# Mutating a nanobody against N-(5'-phosphoribosyl)anthranilate isomerase

The target, N-(5'-phosphoribosyl)anthranilate isomerase: MKPFVKICGLCSAEDVAAVAARQPDAIGFVFWPKSKRNVAAAEVADWTRALPSSIAKVGVFVDDSAEEIARTAATAGLDVIQLHGFSNDWKNCETFFQSLEKGAENFPIIGKRSWKVWQVVHLTKDETAVGPCDRVDAFLLDSYSAESPGGTGRVCDWVAAREFVERSKKPVLLAGGLTPENVGEALRQVHPWGVDVSSGVEIAPGKKDIRKVTSFIEQCRSL

The starting nanobody, numbered sequentially along the chain: QVQLQESGGGLVQAGGSLRLSCAASGRTSRIFSMGWYRQAPGKERELVATIKPSGSTDYADSVRGRFTIARDNAKNTVYLQMNSLNPEDTAVYYCNARVYNRRLLVLVDYWGQGTQVTVSS

In silico complex, binder last:
Amino acid sequence: MKPFVKICGLCSAEDVAAVAARQPDAIGFVFWPKSKRNVAAAEVADWTRALPSSIAKVGVFVDDSAEEIARTAATAGLDVIQLHGFSNDWKNCETFFQSLEKGAENFPIIGKRSWKVWQVVHLTKDETAVGPCDRVDAFLLDSYSAESPGGTGRVCDWVAAREFVERSKKPVLLAGGLTPENVGEALRQVHPWGVDVSSGVEIAPGKKDIRKVTSFIEQCRSL
Amino acid sequence: QVQLQESGGGLVQAGGSLRLSCAASGRTSRIFSMGWYRQAPGKERELVATIKPSGSTDYADSVRGRFTIARDNAKNTVYLQMNSLNPEDTAVYYCNARVYNRRLLVLVDYWGQGTQVTVSS
């Protein structure tokens, strides 16, 4: 099986165009003001309009309300909402989805009725973390970090990740500390449906290294 | 588009064995899982067994220890070995594939036509 490949943390039109030319399955944008990779919805709208439908457009959110998320997702032209946050809205999966649906009614998108939702699941022992929600469309496994919830943290525990993947009835993306050099081994040990990378393919925070992006994708597709 | 071709059903005596086969063709590169479901007369369709490309399996409690699901990834084919069959295993058995649709960003179910398994006493 060919893994789903997501490149996250795009911060400029130049990087979006260069990364899209390498044909990942998805690209991600971070909508969190504390992130070094933070972007504005209006900027992203200009970039996503130029992208082919074969590339999923993913927005990363941390602690926004469902209404704020819907507004940003509609403006930016997103296909997927990726949730890292643990706000009170997340304590009740059904309440969050009800709120998201109501927000979507205020921002209808021609040809789309709702966004797909991916939930970040942390494999660390953070007892305040919200457990897996049955309503989401996929899970993304990542190391928890209060400073960098977008997946620029440490290498994920691959034994625990494999156990989660084996029990999951939904697609699982592996994130956290992935690089062109380790993704092949991660795929062999974890068998994830897909992978997500941000800092592991950068020159500096928010600036992609296209050589590393190309190598990362090639490693995923040579298996 | 994924097409599923089932084979191996039939009539068998209680205590006997049967092996079902399901070959997947078409756009198989995004198969998330394959499996078998069954539907007895007057009952709802129920899960029997699933297998992922990794080899990870899951079984319904009613068949655990008696049925074994296996996958040939090179042929995109799954097999269901059914041992120690009893009359309550009588049903139409359906092959299932769950396939990721990249445009819709969801898993989509594909079903075979079904194959009859009848276990006589």

All structures and binding effects here are computed predictions, untested by experiment.

## R30T and K52Y

For binding to the target, R30T with K52Y is predicted to be highly unfavorable. In the starting binder, Arg30 in the CDR1 loop forms a salt bridge with target Asp25, while Lys52 in CDR2 hydrogen-bonds to the target backbone at Val165 and Ser168.

The mutant cannot be placed reliably, so its contacts are unknown. A rigid tyrosine may be unable to reach backbone oxygens as lysine's flexible amine does, though either mutation could be responsible. The starting sequence remains the working design.

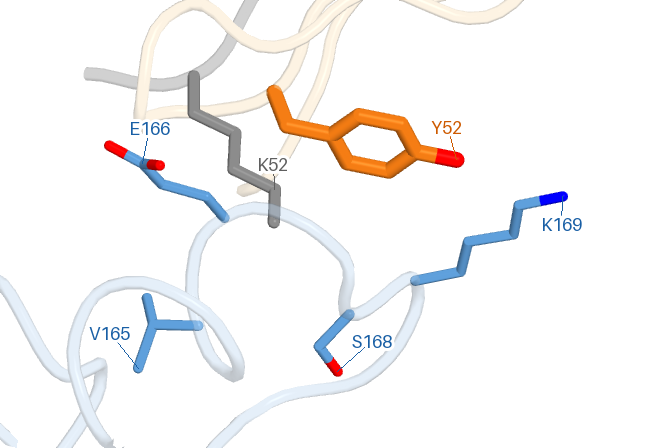
K52Y beside target Val165, Glu166, Ser168 and Lys169, with the old side chain in gray, the new one in orange and target residues in blue. Dashes in these pictures mark polar contacts in a single prediction; the description keeps to bonds found in a majority of the models.

## L107R

Relative to the working design, L107R makes the predicted interaction weaker. The binder's Leu107, in CDR3, rests against target Pro171, whereas the arginine version has no dependable pose. Proline's nonpolar ring probably suits leucine better than a charged side chain, and Leu107 stays.

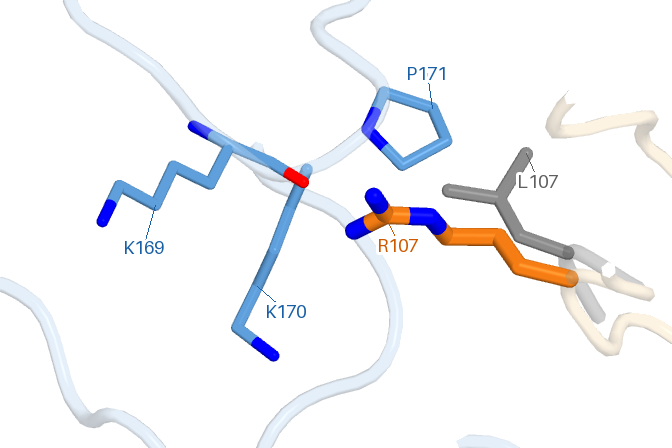
L107R overlaid on the earlier design's pose, with target Lys169, Lys170 and Pro171.

## I31L

I31L has essentially no effect on predicted binding. Isoleucine and leucine alike only graze target Met1 from this CDR1 position, so rearranging the side chain's branches probably changes little. The working design keeps Ile31.

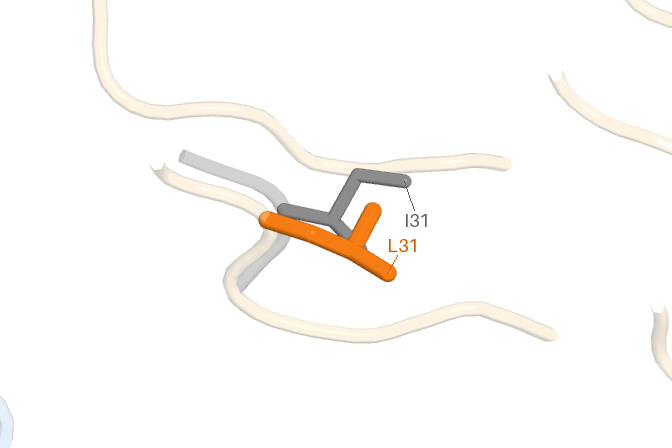
I31L, with no target residue near enough to draw.

## F32D and P53L

With F32D and P53L, the modeled complex weakens sharply. The binder's Phe32, in CDR1, lies against target Lys169 and Lys170, while its Pro53, in CDR2, has no consistent partner.

Aspartate might seem a natural match for lysines, but their long hydrocarbon stems also offer a surface for an aromatic ring. Losing that packing could hurt, as could freeing the loop from proline's constraint. The mutant's placement is too uncertain to tell, and both mutations are dropped.

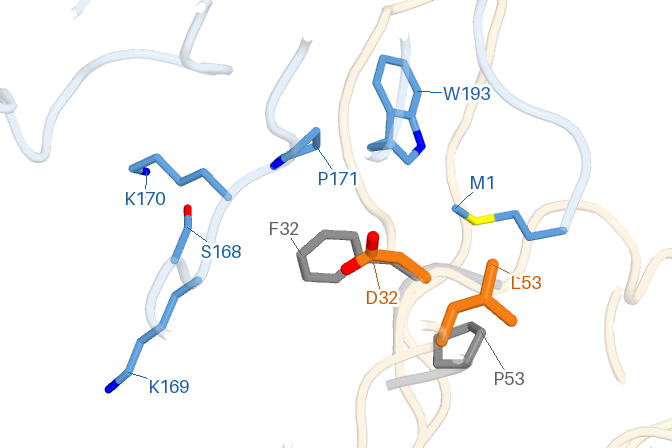
F32D and P53L overlaid on the earlier pose, with target Met1, Ser168, Lys169, Lys170, Pro171 and Trp193.

## F32M and K52G

F32M and K52G are expected to render the binder much less potent at binding. Methionine keeps binder position 32 nonpolar but lacks the flat ring that meets the target lysines. Glycine at 52 removes the amine that bonds to the target backbone. No trustworthy pose emerges, either loss could matter, and neither mutation is kept.

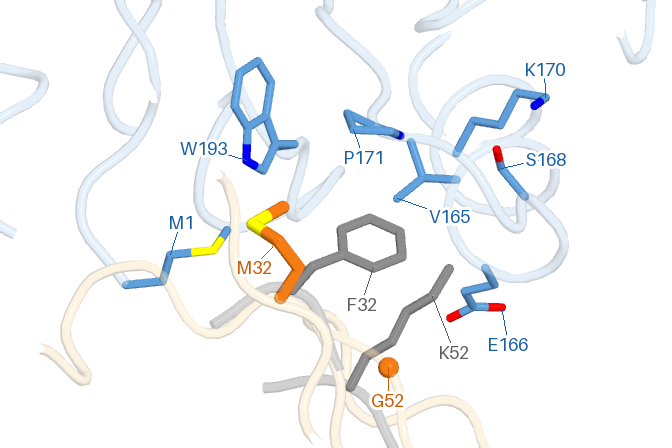
F32M and K52G overlaid on the earlier pose, with target Met1, Val165, Glu166, Ser168, Lys170, Pro171 and Trp193.

## L105M

The prediction for L105M is unfavorable. Leu105 in the binder's CDR3 nestles against target Ala56 and Lys116, while methionine's contacts cannot be assigned with confidence. Both residues are hydrophobic, which suggests that leucine's compact, branched shape matters here. Leucine is retained.

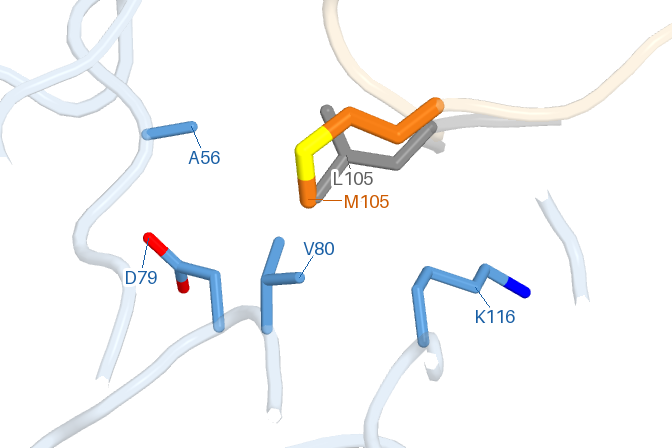
L105M with target Ala56, Asp79, Val80 and Lys116.

## V106P

Compared with the working design, V106P makes the computed interaction far weaker. Binder Val106 leans on target Lys116, and the proline version finds no convincing placement. Proline restricts the backbone and removes its amide hydrogen, so it may distort CDR3 between the contacting Leu105 and Leu107. The mutation is discarded.

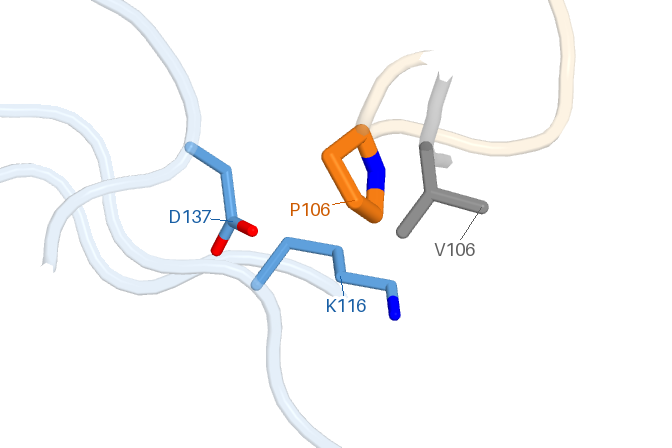
V106P with target Lys116 and Asp137.

## R98Y

R98Y greatly weakens predicted binding. Arg98, in the binder's CDR3, donates a hydrogen bond to the backbone of target Lys169. The mutant's pose is unresolved, but tyrosine plausibly lacks the reach and flexibility to make that bond. Arg98 stays.

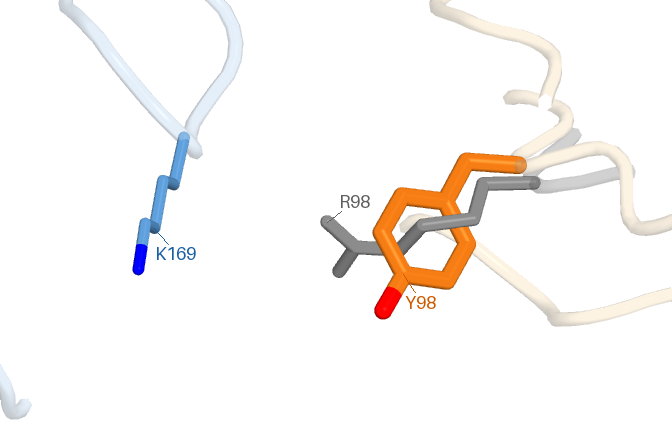
R98Y with target Lys169.

## F32Y and L105D

Owing to F32Y and L105D together, the complex is predicted to weaken severely, and it has no reliable geometry. Tyrosine preserves the binder ring that meets target Lys169 and Lys170, adding a hydroxyl. Aspartate puts a charge where leucine lay against target Ala56 and Lys116.

The result for L105M makes position 105 a reasonable suspect, but F32Y is not tested alone. Neither mutation carries forward.

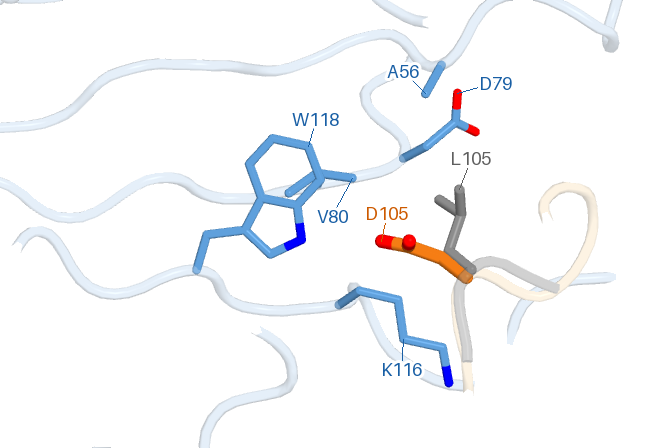
L105D overlaid on the earlier pose, with target Ala56, Asp79, Val80, Lys116 and Trp118.

## R98D

R98D leaves the nanobody a far poorer binder in the model, with no clear pose. Aspartate's short side chain cannot donate arginine's hydrogen bond to the backbone of target Lys169. Together with R98Y, this suggests that the position needs a long donor, even with a target lysine nearby. The working design is unchanged.

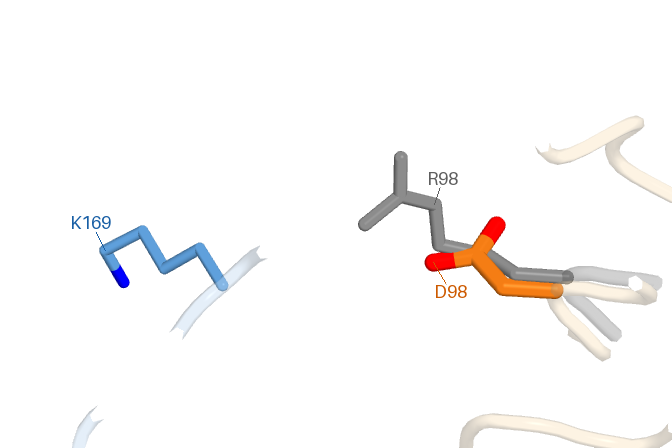
R98D with target Lys169.

## V106T

V106T comes out as favorable for predicted binding. Where the binder's valine pressed against target Lys116, threonine only brushes Lys116 and Asp137.

These lighter contacts do not explain the gain by themselves. Threonine may suit the charged surroundings while keeping valine's branched shape and, unlike proline, the backbone amide hydrogen. V106T joins the working design.

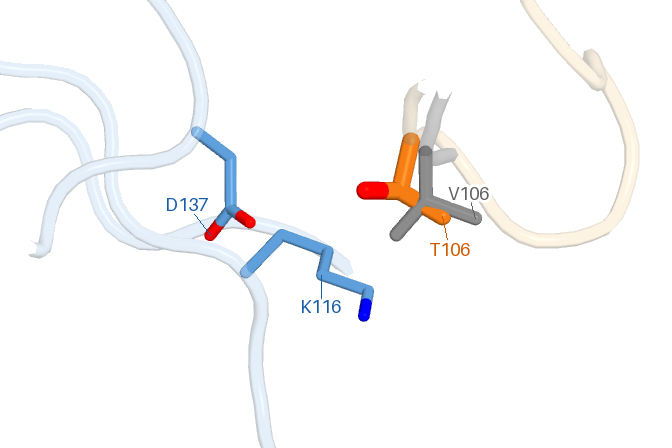
V106T with target Lys116 and Asp137.

## R30D and N101D

Relative to the updated working design, R30D and N101D make the predicted interaction stronger. With Thr106 in place, binder Arg30 no longer shows its salt bridge to target Asp25 and merely skims Met1. Its replacement, Asp30, sits against target Trp193.

Binder position 101, in CDR3, has no lasting target contact before or after. The new packing or the more negative overall charge might help, but the credit belongs to the pair. Both mutations are kept.

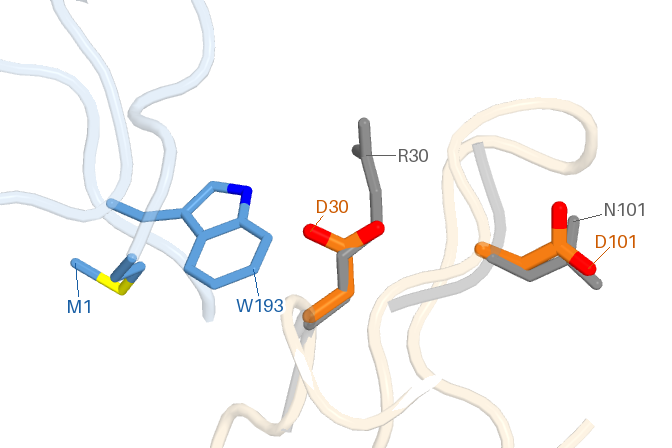
R30D and N101D with target Met1 and Trp193.

## S56Y

S56Y improves predicted binding. Ser56, in the binder's CDR2, hydrogen-bonds to the backbone of target Glu166, and tyrosine instead lies against that residue. The broad ring may be worth more than a small polar contact that competes with water. Tyr56 enters the working design.

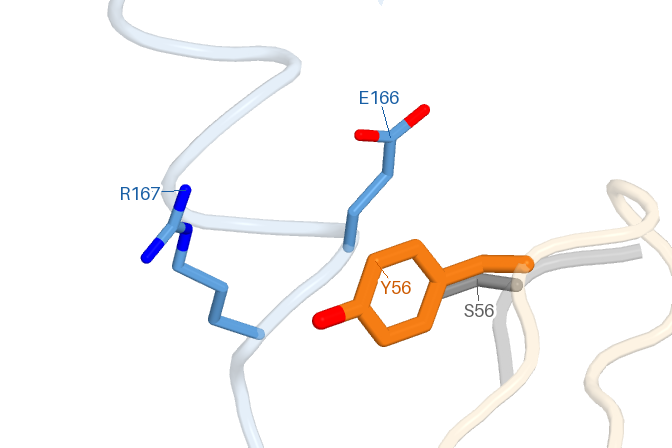
S56Y with target Glu166 and Arg167.

## Y56I and Y100V

With Y56I and Y100V, the modeled complex stays about as strong as before. Binder Ile56 makes only glancing contact with target Glu166 and Arg167. In CDR3, Val100 keeps tyrosine's contacts with target Pro171 and Trp193 but loses Phe4.

The interface also shifts elsewhere. Binder Phe32 gains packing against target Trp193, as does binder Leu104 against target Ala56. Meanwhile, the binder's Asp30 and Ser54 lose their hold on target Trp193 and His191, respectively. Its Arg98 gives up the bond to target Lys169 and approaches the like charge of Lys170.

Gains and losses may cancel, so neither mutation can be called neutral alone. Neither is adopted.

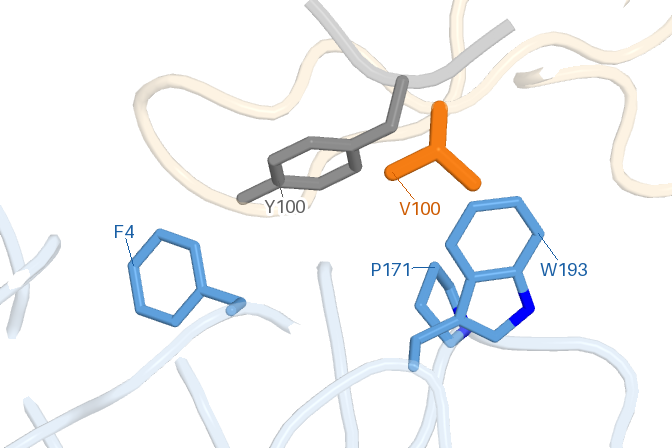
Y100V with target Phe4, Pro171 and Trp193.

## R30D, S56Y, N101D and V106T together

The best design carries these four mutations and is predicted, with a confidently modeled interface, to bind far better than the start.

Its sequence: QVQLQESGGGLVQAGGSLRLSCAASGRTSDIFSMGWYRQAPGKERELVATIKPSGYTDYADSVRGRFTIARDNAKNTVYLQMNSLNPEDTAVYYCNARVYDRRLLTLVDYWGQGTQVTVSS

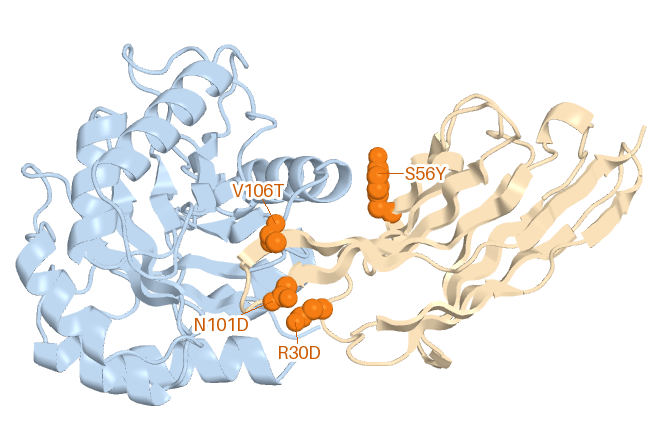
The whole final complex, with the target in pale blue, the binder in pale orange and the side chains changed by R30D, S56Y, N101D and V106T as orange spheres.

## What this target wants

The predictions favor long, positively charged hydrogen-bond donors aimed at the target's backbone. Binder Lys52 reaches Val165, Glu166 and Ser168, and Arg98 reaches Lys169. Binder Arg102, never mutated here, bonds to the backbone of target Lys2 and forms a salt bridge with Asp25.

They also favor aromatic and branched nonpolar packing. Binder Phe32 covers target Lys169 to Pro171, Tyr56 meets Glu166, Leu105 meets Phe4 and Ala56, and Leu107 meets Pro171. Binder Tyr100 spans target Phe4, Pro171 and Trp193, although valine is tolerated there alongside Ile56. Polar residues are favored elsewhere on the binder: threonine at 106, and aspartates at 30 and 101 as a pair.

The models argue against replacing Arg98 with tyrosine or aspartate, and against methionine at 105, proline at 106 or arginine at 107. Changes to Phe32 and Lys52 also look risky, though that evidence comes only from paired mutations.